Student: The target is primosomal replication protein N from Ectothiorhodospiraceae: MSDGQTSNRVIFTGVLVDRVSLRESPAGIPIARFALDHQSAQSEAGVPRSQMLRVGVRAAGKALCQGLDRLPAGTPLEVRGYLARSDQREDYKLILCAKRITRLDTTEESHQE

The starting antibody Fv, numbered sequentially along each chain, is: VH: QVQLVQSGAEVKKPGSSVKVSCKASGGTFSIYMISWVRQAPGQGLEWMGWIIGSSGTANYAQKFQGRVIITADESSNTAYMELNSLKSEDTAVYYCAKVSFFFRRGGRPNTTAVMAIWGQGTMVTVSS VL: DIVLTQTPLSLPVSLGDQASISCRSSQSLSESNIFISLHWYLQKPGQSPKLLIYKTSNRASGVPDRFSGSGSGTDFTLKISRVEAEDLGVYFCSQHIIFGSTTFGAGTKLELK

Co-folded model of the target and the binder:
């Protein structure tokens, strides 16, 4: 049986704005919330445009949330997931719901002595 | 300890394609971002695109969009750059480089991306 | 399109000289735009480029302290306090957008008189 499903898949890259907010649902499921800052160049009607934005991300479940609260601000992340409404009362307020989060390889800066 | 080893030099005819490999060792390829840069003889450096190893997500310079295909094979820790419809002006050394993300703990986030580790380069010559 | 203009294109020196290389960006690299930073690479003959200075003024690992970078906005400078033979080669400034495009200057060849 086919349900006629519409595609809703997003791959998004950005840097972590602030420390991840980690909480539990009433059922004891970990829920992480955070934001990513992003810049890209996009073509609109043949015109390149720089896009700079901040996207809210929600992650749920033990495996996905493991270690997120230890990430420092500025951590480079790739998030794969889907878009959802962040609040039922606000039709256009979106959040990225993560299915996979990849912390890209990082190096701590050398500090001046 | 991370090393990038590229495939050997190639001679190609105009209109053909070339696929250069870049094998990573000494680290975790799935979390790497690999960038491709070329340099025509006696000329400067020209960025072509990058790829993320685990997802295969790629981004291309506008100049090469539609002609370049960058791919990754996580099982072999290898990135590939394929350039199609070759012309004589595509004669260049092609480099892969691992992008490193540097950040400072504390204070305002100021993360940056740099091409920290480079392959040895692959000479591609396009001549009739 | 960010254009990086390096001057001079050729810089003849004697060993022990101070050297100064300029890189000018067509757009301001404001501190408020965390996605854009300026870097310097050195390419010796027959070798791959190597990272020298990242984020304007930070020396990469193993780079001697005779190298220093400075600048802001549109104007950036690389200085070598005392040129040694191993410093000869072509210097490239580069602008990187995190998760985005990269642009290089045309290069400055540091060579003996």
């Amino acid at each position: 049986m086919s349900d006629g499903q519409t595609s809703n898949r997003v791959i998004f890259t950005g840097v972590l704005v602030d420390r991840v907010s980690l909480r539990e649902s009433p059922a004891g499921i970990p829920i992480a919330r955070f934001a990513l800052d992003h810049q890209s160049a996009q073509s609109e009607a043949g015109v390149p445009r720089s896009q700079m934005l901040r996207v809210g991300v929600r992650a749920a479940g033990k495996a996905l949330c493991q270690g997120l609260d230890r990430l420092p601000a500025g951590t480079p992340l790739e998030v794969r997931g889907y878009l959802a409404r962040s609040d039922q009362r606000e039709d256009y307020k979106l959040i990225l719901c993560a299915k996979r989060i990849t912390r890209l390889d990082t190096t701590e800066e050398s500090h001046q002595e | 300890q991370v090393q990038l080893v590229q495939s050997g030099a190639e001679v190609k005819k105009p209109g053909s394609s070339v696929k250069v490999s870049c094998k990573a060792s000494g680290g975790t390829f799935s979390i790497y971002m690999i960038s491709w840069v070329r340099q025509a003889p006696g000329q400067g450096l020209e960025w072509m695109g990058w790829i993320i190893g685990s997802s295969g997500t790629a981004n291309y310079a506008q100049k090469f969009q539609g002609r370049v295909i960058i791919t990754a094979d996580e099982s072999s820790n290898t990135a590939y750059m394929e350039l199609n419809s070759l012309k004589s002006e595509d004669t260049a050394v092609y480099y892969c480089a691992k992008v490193s993300f540097f950040f400072r703990r504390g204070g305002r986030p100021n993360t940056t991306a740099v091409m920290a580790i480079w392959g040895q380069g692959t000479m591609v010559t396009v001549s009739s | 399109d960010i254009v990086l203009t390096q001057t001079p294109l050729s810089l003849p020196v004697s060993l022990g000289d101070q050297a100064s290389i300029s890189c000018r960006s067509s757009q301001s690299l404001s501190e408020s735009n965390i996605f854009i930073s300026l870097h310097w690479y050195l390419q010796k003959p027959g070798q791959s480029p190597k990272l020298l200075i990242y984020k304007t003024s930070n020396r990469a690992s193993g780079v001697p302290d005779r190298f220093s970078g400075s600048g802001s906005g549109t104007d950036f400078t690389l200085k070598i306090s005392r040129v040694e033979a191993e410093d000869l080669g072509v210097y490239f400034c580069s602008q990187h957008i995190i998760f985005g495009s990269t642009t290089f200057g045309a290069g400055t060849k540091l060579e003996l008189k």

Tutor: All structures, and all judgments of whether an edit helps binding, are computed rather than measured.

Student: The first variant combines H:Thr57Val in CDR-H2 with H:Pro109Asp in CDR-H3. The threonine hydrogen-bonds to target Glu78, and the proline rests against target Ala73 and Gly74. What happens?

Tutor: It scores about level with the starting design, which remains the reference. Valine meets target Ile11 instead, while aspartate finds no lasting partner. Neither original contact seems essential, though the edits could offset each other.

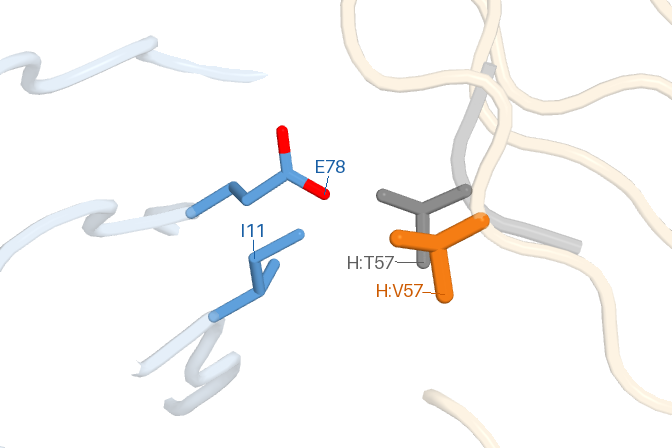
H:Thr57Val is shown with the old side chain gray, the new one orange, and target Ile11 and Glu78 blue. In every panel, a dashed line is a polar contact in that particular model; a bond that most other predictions lack is treated as absent in the text.

Student: What about H:Ile52Arg with H:Phe101Trp? In CDR-H2, the isoleucine touches target Glu78 and Leu104. The CDR-H3 phenylalanine covers target Pro76, Leu104 and Thr106, with a backbone hydrogen bond to Thr107.

Tutor: Predicted affinity is far lower. No reliable pose emerges, so new contacts cannot explain the drop. Both replacements are bulkier and might crowd target Leu104, but this pairing cannot separate their effects.

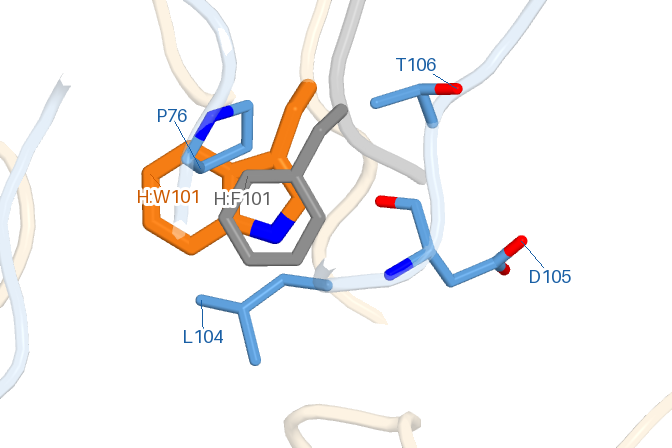
H:Phe101Trp is shown with target Pro76, Leu104, Asp105 and Thr106.

Student: H:Thr111 in CDR-H3 touches target Val15 and hydrogen-bonds to the backbone of Gly74. How does H:Thr111Leu fare?

Tutor: The modelled interface deteriorates. Leucine lies against target Pro76 instead, and the salt bridges from H:Arg104 and L:Lys55 to target Glu109 disappear. Threonine's hydroxyl probably helps anchor the loop, a job leucine's hydrocarbon side chain cannot do.

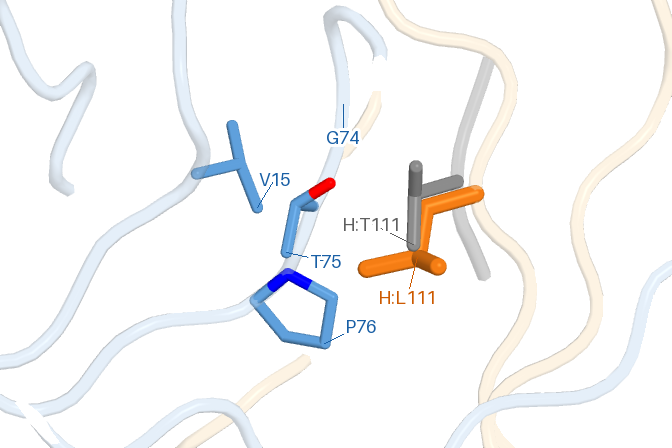
H:Thr111Leu appears with target Val15, Gly74, Thr75 and Pro76.

Student: Next come L:Asn58Thr and L:Phe99His. The CDR-L2 asparagine grazes target Glu109, while the CDR-L3 phenylalanine sits on target Thr13, Gly14, Pro76 and Leu104. What is the result?

Tutor: This variant scores far below the reference. Threonine makes no stable contact. Histidine keeps the ring's neighbours and adds a hydrogen bond to the target's Gly14 backbone, while H:Ser55 loses target Arg80 and L:Tyr54 loses target Glu109. A polar ring may suit this largely nonpolar patch poorly, although either edit could contribute.

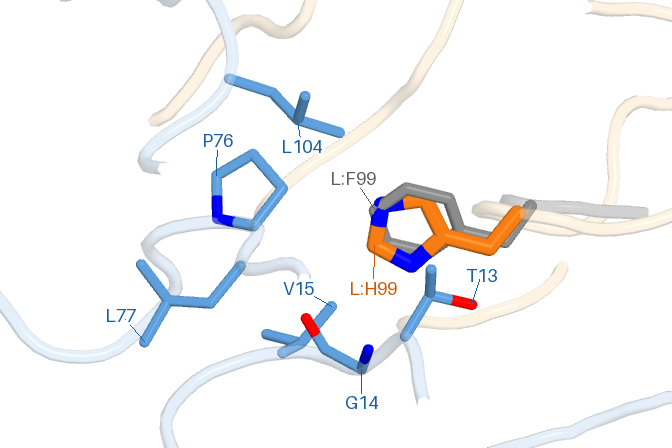
L:Phe99His is drawn among target Thr13, Gly14, Val15, Pro76, Leu77 and Leu104.

Student: And H:Arg104Tyr with L:Ile34Val? The CDR-H3 arginine forms a salt bridge with target Glu109 and a hydrogen bond with His111. The CDR-L1 isoleucine has no steady partner.

Tutor: Predicted affinity hardly changes. Tyrosine only brushes target His111, valine stays unengaged, and L:Lys55 also loses its bridge to target Glu109. These charge pairs seem to add little, perhaps because water competes for them.

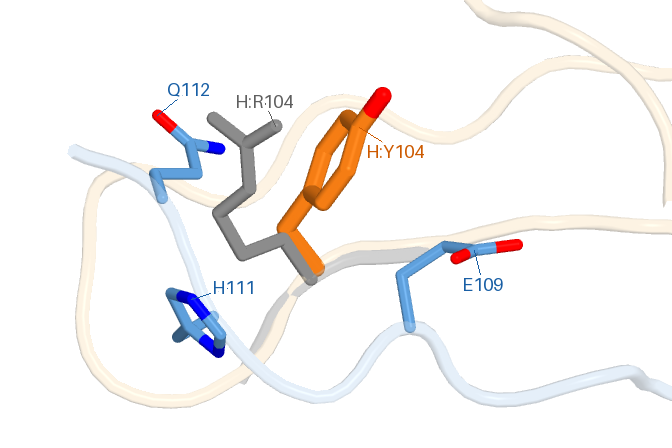
H:Arg104Tyr is shown with target Glu109, His111 and Gln112.

Student: Also in CDR-L1, L:Asn33 leans on target Met52. What does L:Asn33Tyr do?

Tutor: It roughly matches the reference. Tyrosine has no persistent target contact, while L:Phe99 picks up target Val15. The asparagine's contact appears dispensable.

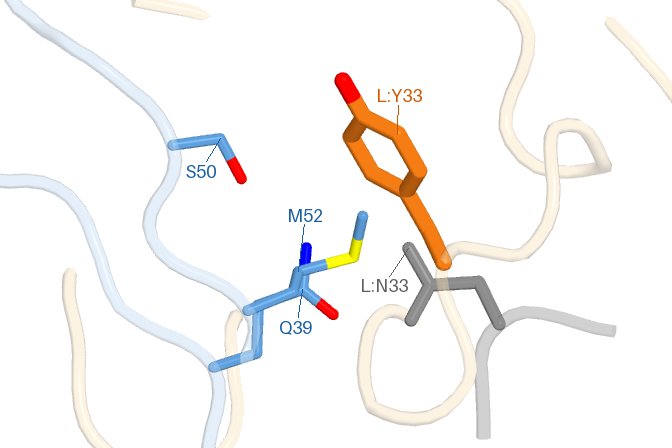
L:Asn33Tyr appears with target Gln39, Ser50 and Met52.

Student: H:Tyr32Leu replaces a CDR-H1 ring that lies against target Asp105. Does that matter?

Tutor: The modelled interface holds about steady, so the starting design is still the reference. Leucine touches target Leu104 instead, and H:Arg104 loses its salt bridge. One packing contact may simply substitute for another.

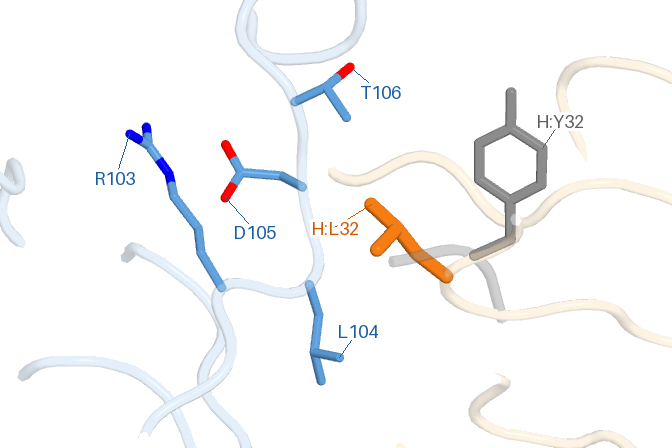
H:Tyr32Leu is drawn with target Arg103, Leu104, Asp105 and Thr106.

Student: How about H:Ile31Thr with H:Ser100Gln? The CDR-H1 isoleucine contacts target Leu104 and Asp105, sharing a backbone hydrogen bond with the latter. The CDR-H3 serine has no regular contact.

Tutor: The modelled interface improves, and this variant becomes the reference. Threonine preserves isoleucine's contacts, while glutamine hydrogen-bonds to target Thr107 and the Asp105 backbone. Elsewhere, H:Ser54 gains a hydrogen bond to target Thr102, and H:Phe102 meets target Glu109. Glutamine's longer reach is a plausible explanation, but the gain belongs to the pair.

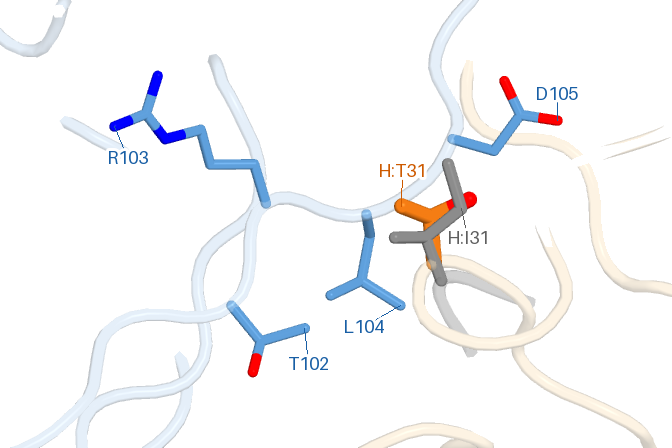
H:Ile31Thr is shown with target Thr102, Arg103, Leu104 and Asp105.

Student: From there, H:Gln100Met replaces that hydrogen-bonding glutamine, and H:Ser30Asp changes a CDR-H1 serine that skims target Thr102. What follows?

Tutor: Predicted affinity stays about the same, and neither edit is kept. Methionine rests on target Asp105, aspartate skims target Thr102 and Arg103, and H:Thr31 trades packing for a hydrogen bond to target Asp105. Glutamine's bonds therefore look replaceable, and reaching the target may matter more than polarity.

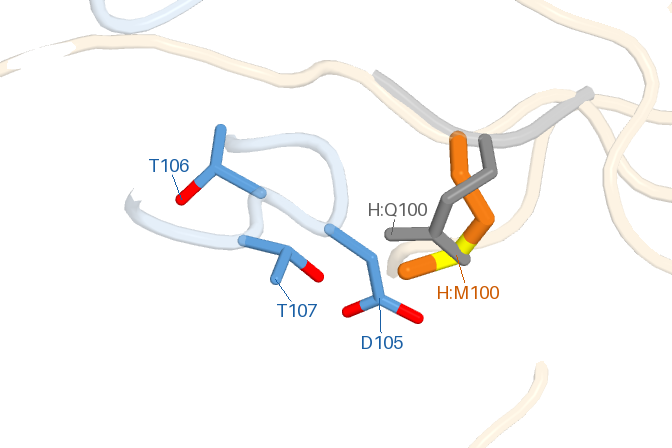
H:Gln100Met appears with target Asp105, Thr106 and Thr107.

Student: In CDR-H3, H:Phe103 contacts target Pro72, Thr106 and Glu108, and pairs its backbone with those of Thr107 and Glu109. What comes of H:Phe103Val?

Tutor: Predicted affinity is higher, making this the reference. Valine retains those contacts and adds target Gly74. H:Arg105 gains a backbone bond to target Glu109, L:Tyr54 hydrogen-bonds to that same glutamate, and H:Thr57 to target Arg80. Some contacts go, including the salt bridge from H:Arg105 to target Glu108. Compact, beta-branched valine favors an extended backbone, which may help the loop lie along the target's strand.

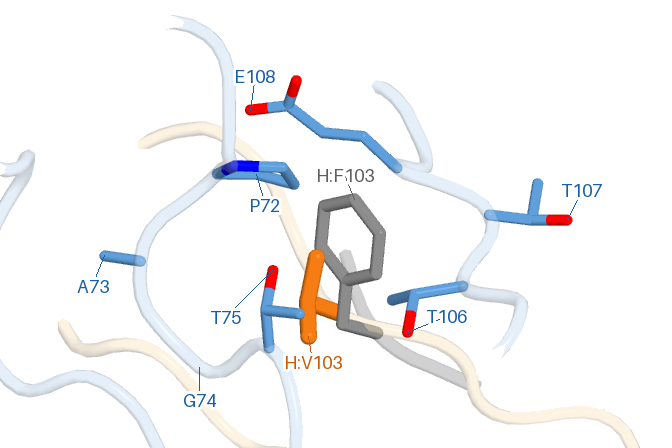
H:Phe103Val is drawn with target residues including Pro72, Gly74, Thr106, Thr107 and Glu108.

Student: Now H:Ser55Pro accompanies L:Phe99His. The CDR-H2 serine hydrogen-bonds to target Glu78, and the phenylalanine covers target Thr13, Gly14, Pro76, Leu77 and Leu104. How do they do?

Tutor: Together they score below the reference. Proline's backbone bonds to target Arg80, the serine's bond is gone, and histidine loses target Leu77 and Leu104. Both variants containing this histidine fall, suggesting that the patch prefers phenylalanine, though neither isolates the edit.

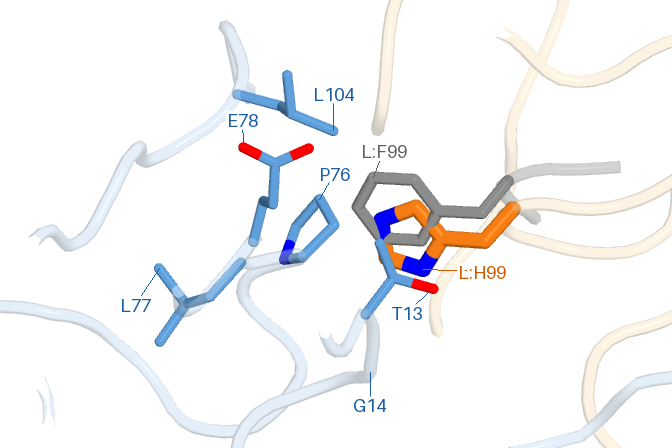
L:Phe99His is shown with target Thr13, Gly14, Pro76, Leu77, Glu78 and Leu104.

Student: What if H:Phe101Trp comes with H:Arg105Asn, also in CDR-H3? The phenylalanine still covers target Pro76, Leu104 and Thr106. The arginine touches target Glu108 and shares a backbone bond with Glu109.

Tutor: There is little change in predicted affinity, and the reference stands. Tryptophan keeps the ring's contacts and adds packing against target Asp105, while asparagine hydrogen-bonds to target Glu108. A larger aromatic apparently fits, which casts suspicion on H:Ile52Arg in the earlier pairing without proving it responsible.

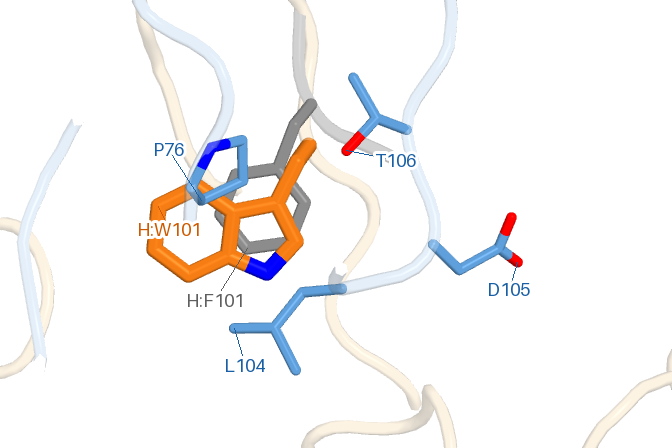
H:Phe101Trp appears among target Pro76, Leu104, Asp105 and Thr106.

Student: Consider H:Ser55Ala with L:Tyr54Leu. The serine hydrogen-bonds to target Glu78, and the framework tyrosine both touches and hydrogen-bonds to target Glu109. Where does that land?

Tutor: About even with the reference, which is retained. Alanine grazes target Arg80, and leucine scarcely reaches target Glu109. H:Ile52 and H:Thr57 make new contacts with target Glu78, so neighbours may compensate for the lost bonds.

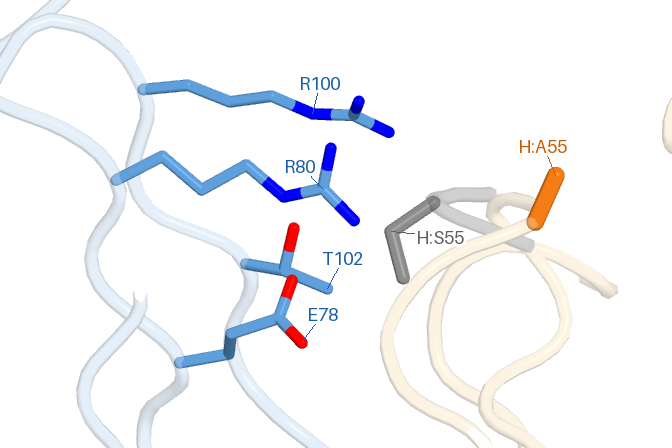
H:Ser55Ala is drawn with target Glu78, Arg80, Arg100 and Thr102.

Student: And H:Phe101Glu alone? Besides covering target Pro76, Leu104 and Thr106, the phenylalanine has backbone bonds to Asp105 and Thr107.

Tutor: The modelled interface deteriorates sharply. Glutamate lies on the same patch but loses the backbone bond to target Asp105. Burying a negative charge against proline and leucine, beside an acidic stretch, is probably costly, whereas either aromatic ring offers a nonpolar face.

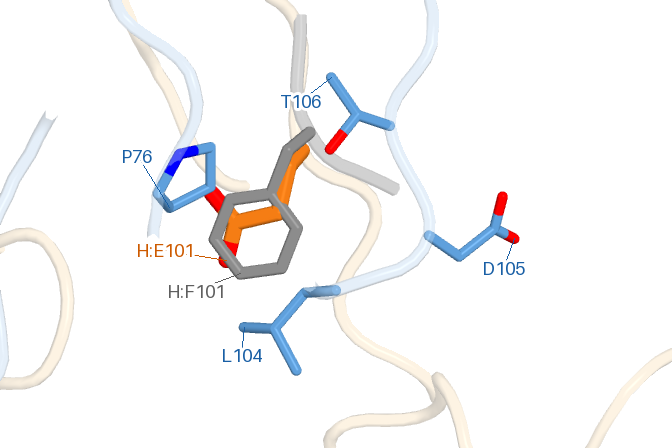
H:Phe101Glu is shown with target Pro76, Leu104, Asp105 and Thr106.

Student: Which design comes out best overall?

Tutor: The one carrying H:Ile31Thr, H:Ser100Gln and H:Phe103Val. Its interface is confidently modelled, and its predicted affinity is far higher than the starting design's. Its sequence is: VH: QVQLVQSGAEVKKPGSSVKVSCKASGGTFSTYMISWVRQAPGQGLEWMGWIIGSSGTANYAQKFQGRVIITADESSNTAYMELNSLKSEDTAVYYCAKVQFFVRRGGRPNTTAVMAIWGQGTMVTVSS VL: DIVLTQTPLSLPVSLGDQASISCRSSQSLSESNIFISLHWYLQKPGQSPKLLIYKTSNRASGVPDRFSGSGSGTDFTLKISRVEAEDLGVYFCSQHIIFGSTTFGAGTKLELK

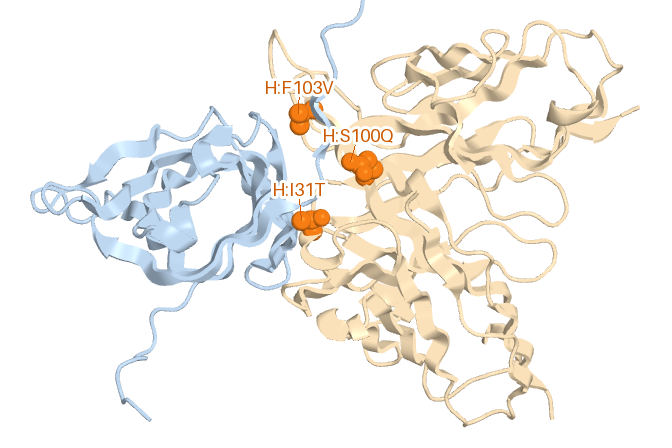
The whole final complex shows the target in pale blue, the binder in pale orange, and side chains that differ from the start as orange spheres.

Student: So what does this target want from a binder?

Tutor: The predictions favor a CDR-H3 whose backbone pairs with target Asp105, Thr107 and Glu109. Along it, they favor an aromatic at H:101, valine over phenylalanine at H:103, and probably a side chain long enough to reach the target at H:100, such as glutamine or methionine, alongside H:Thr31. They also support keeping L:Phe99, which shares target Pro76 and Leu104 with H:Phe101, and H:Thr111, which bonds to target Gly74.

The salt bridges to target Glu109 and individual hydrogen bonds to target Glu78 look more negotiable. The predictions argue against glutamate at H:101 and leucine at H:111 and, less certainly, against histidine at L:99 and arginine at H:52. Above all, they favor keeping the cover over target Pro76 and Leu104 nonpolar.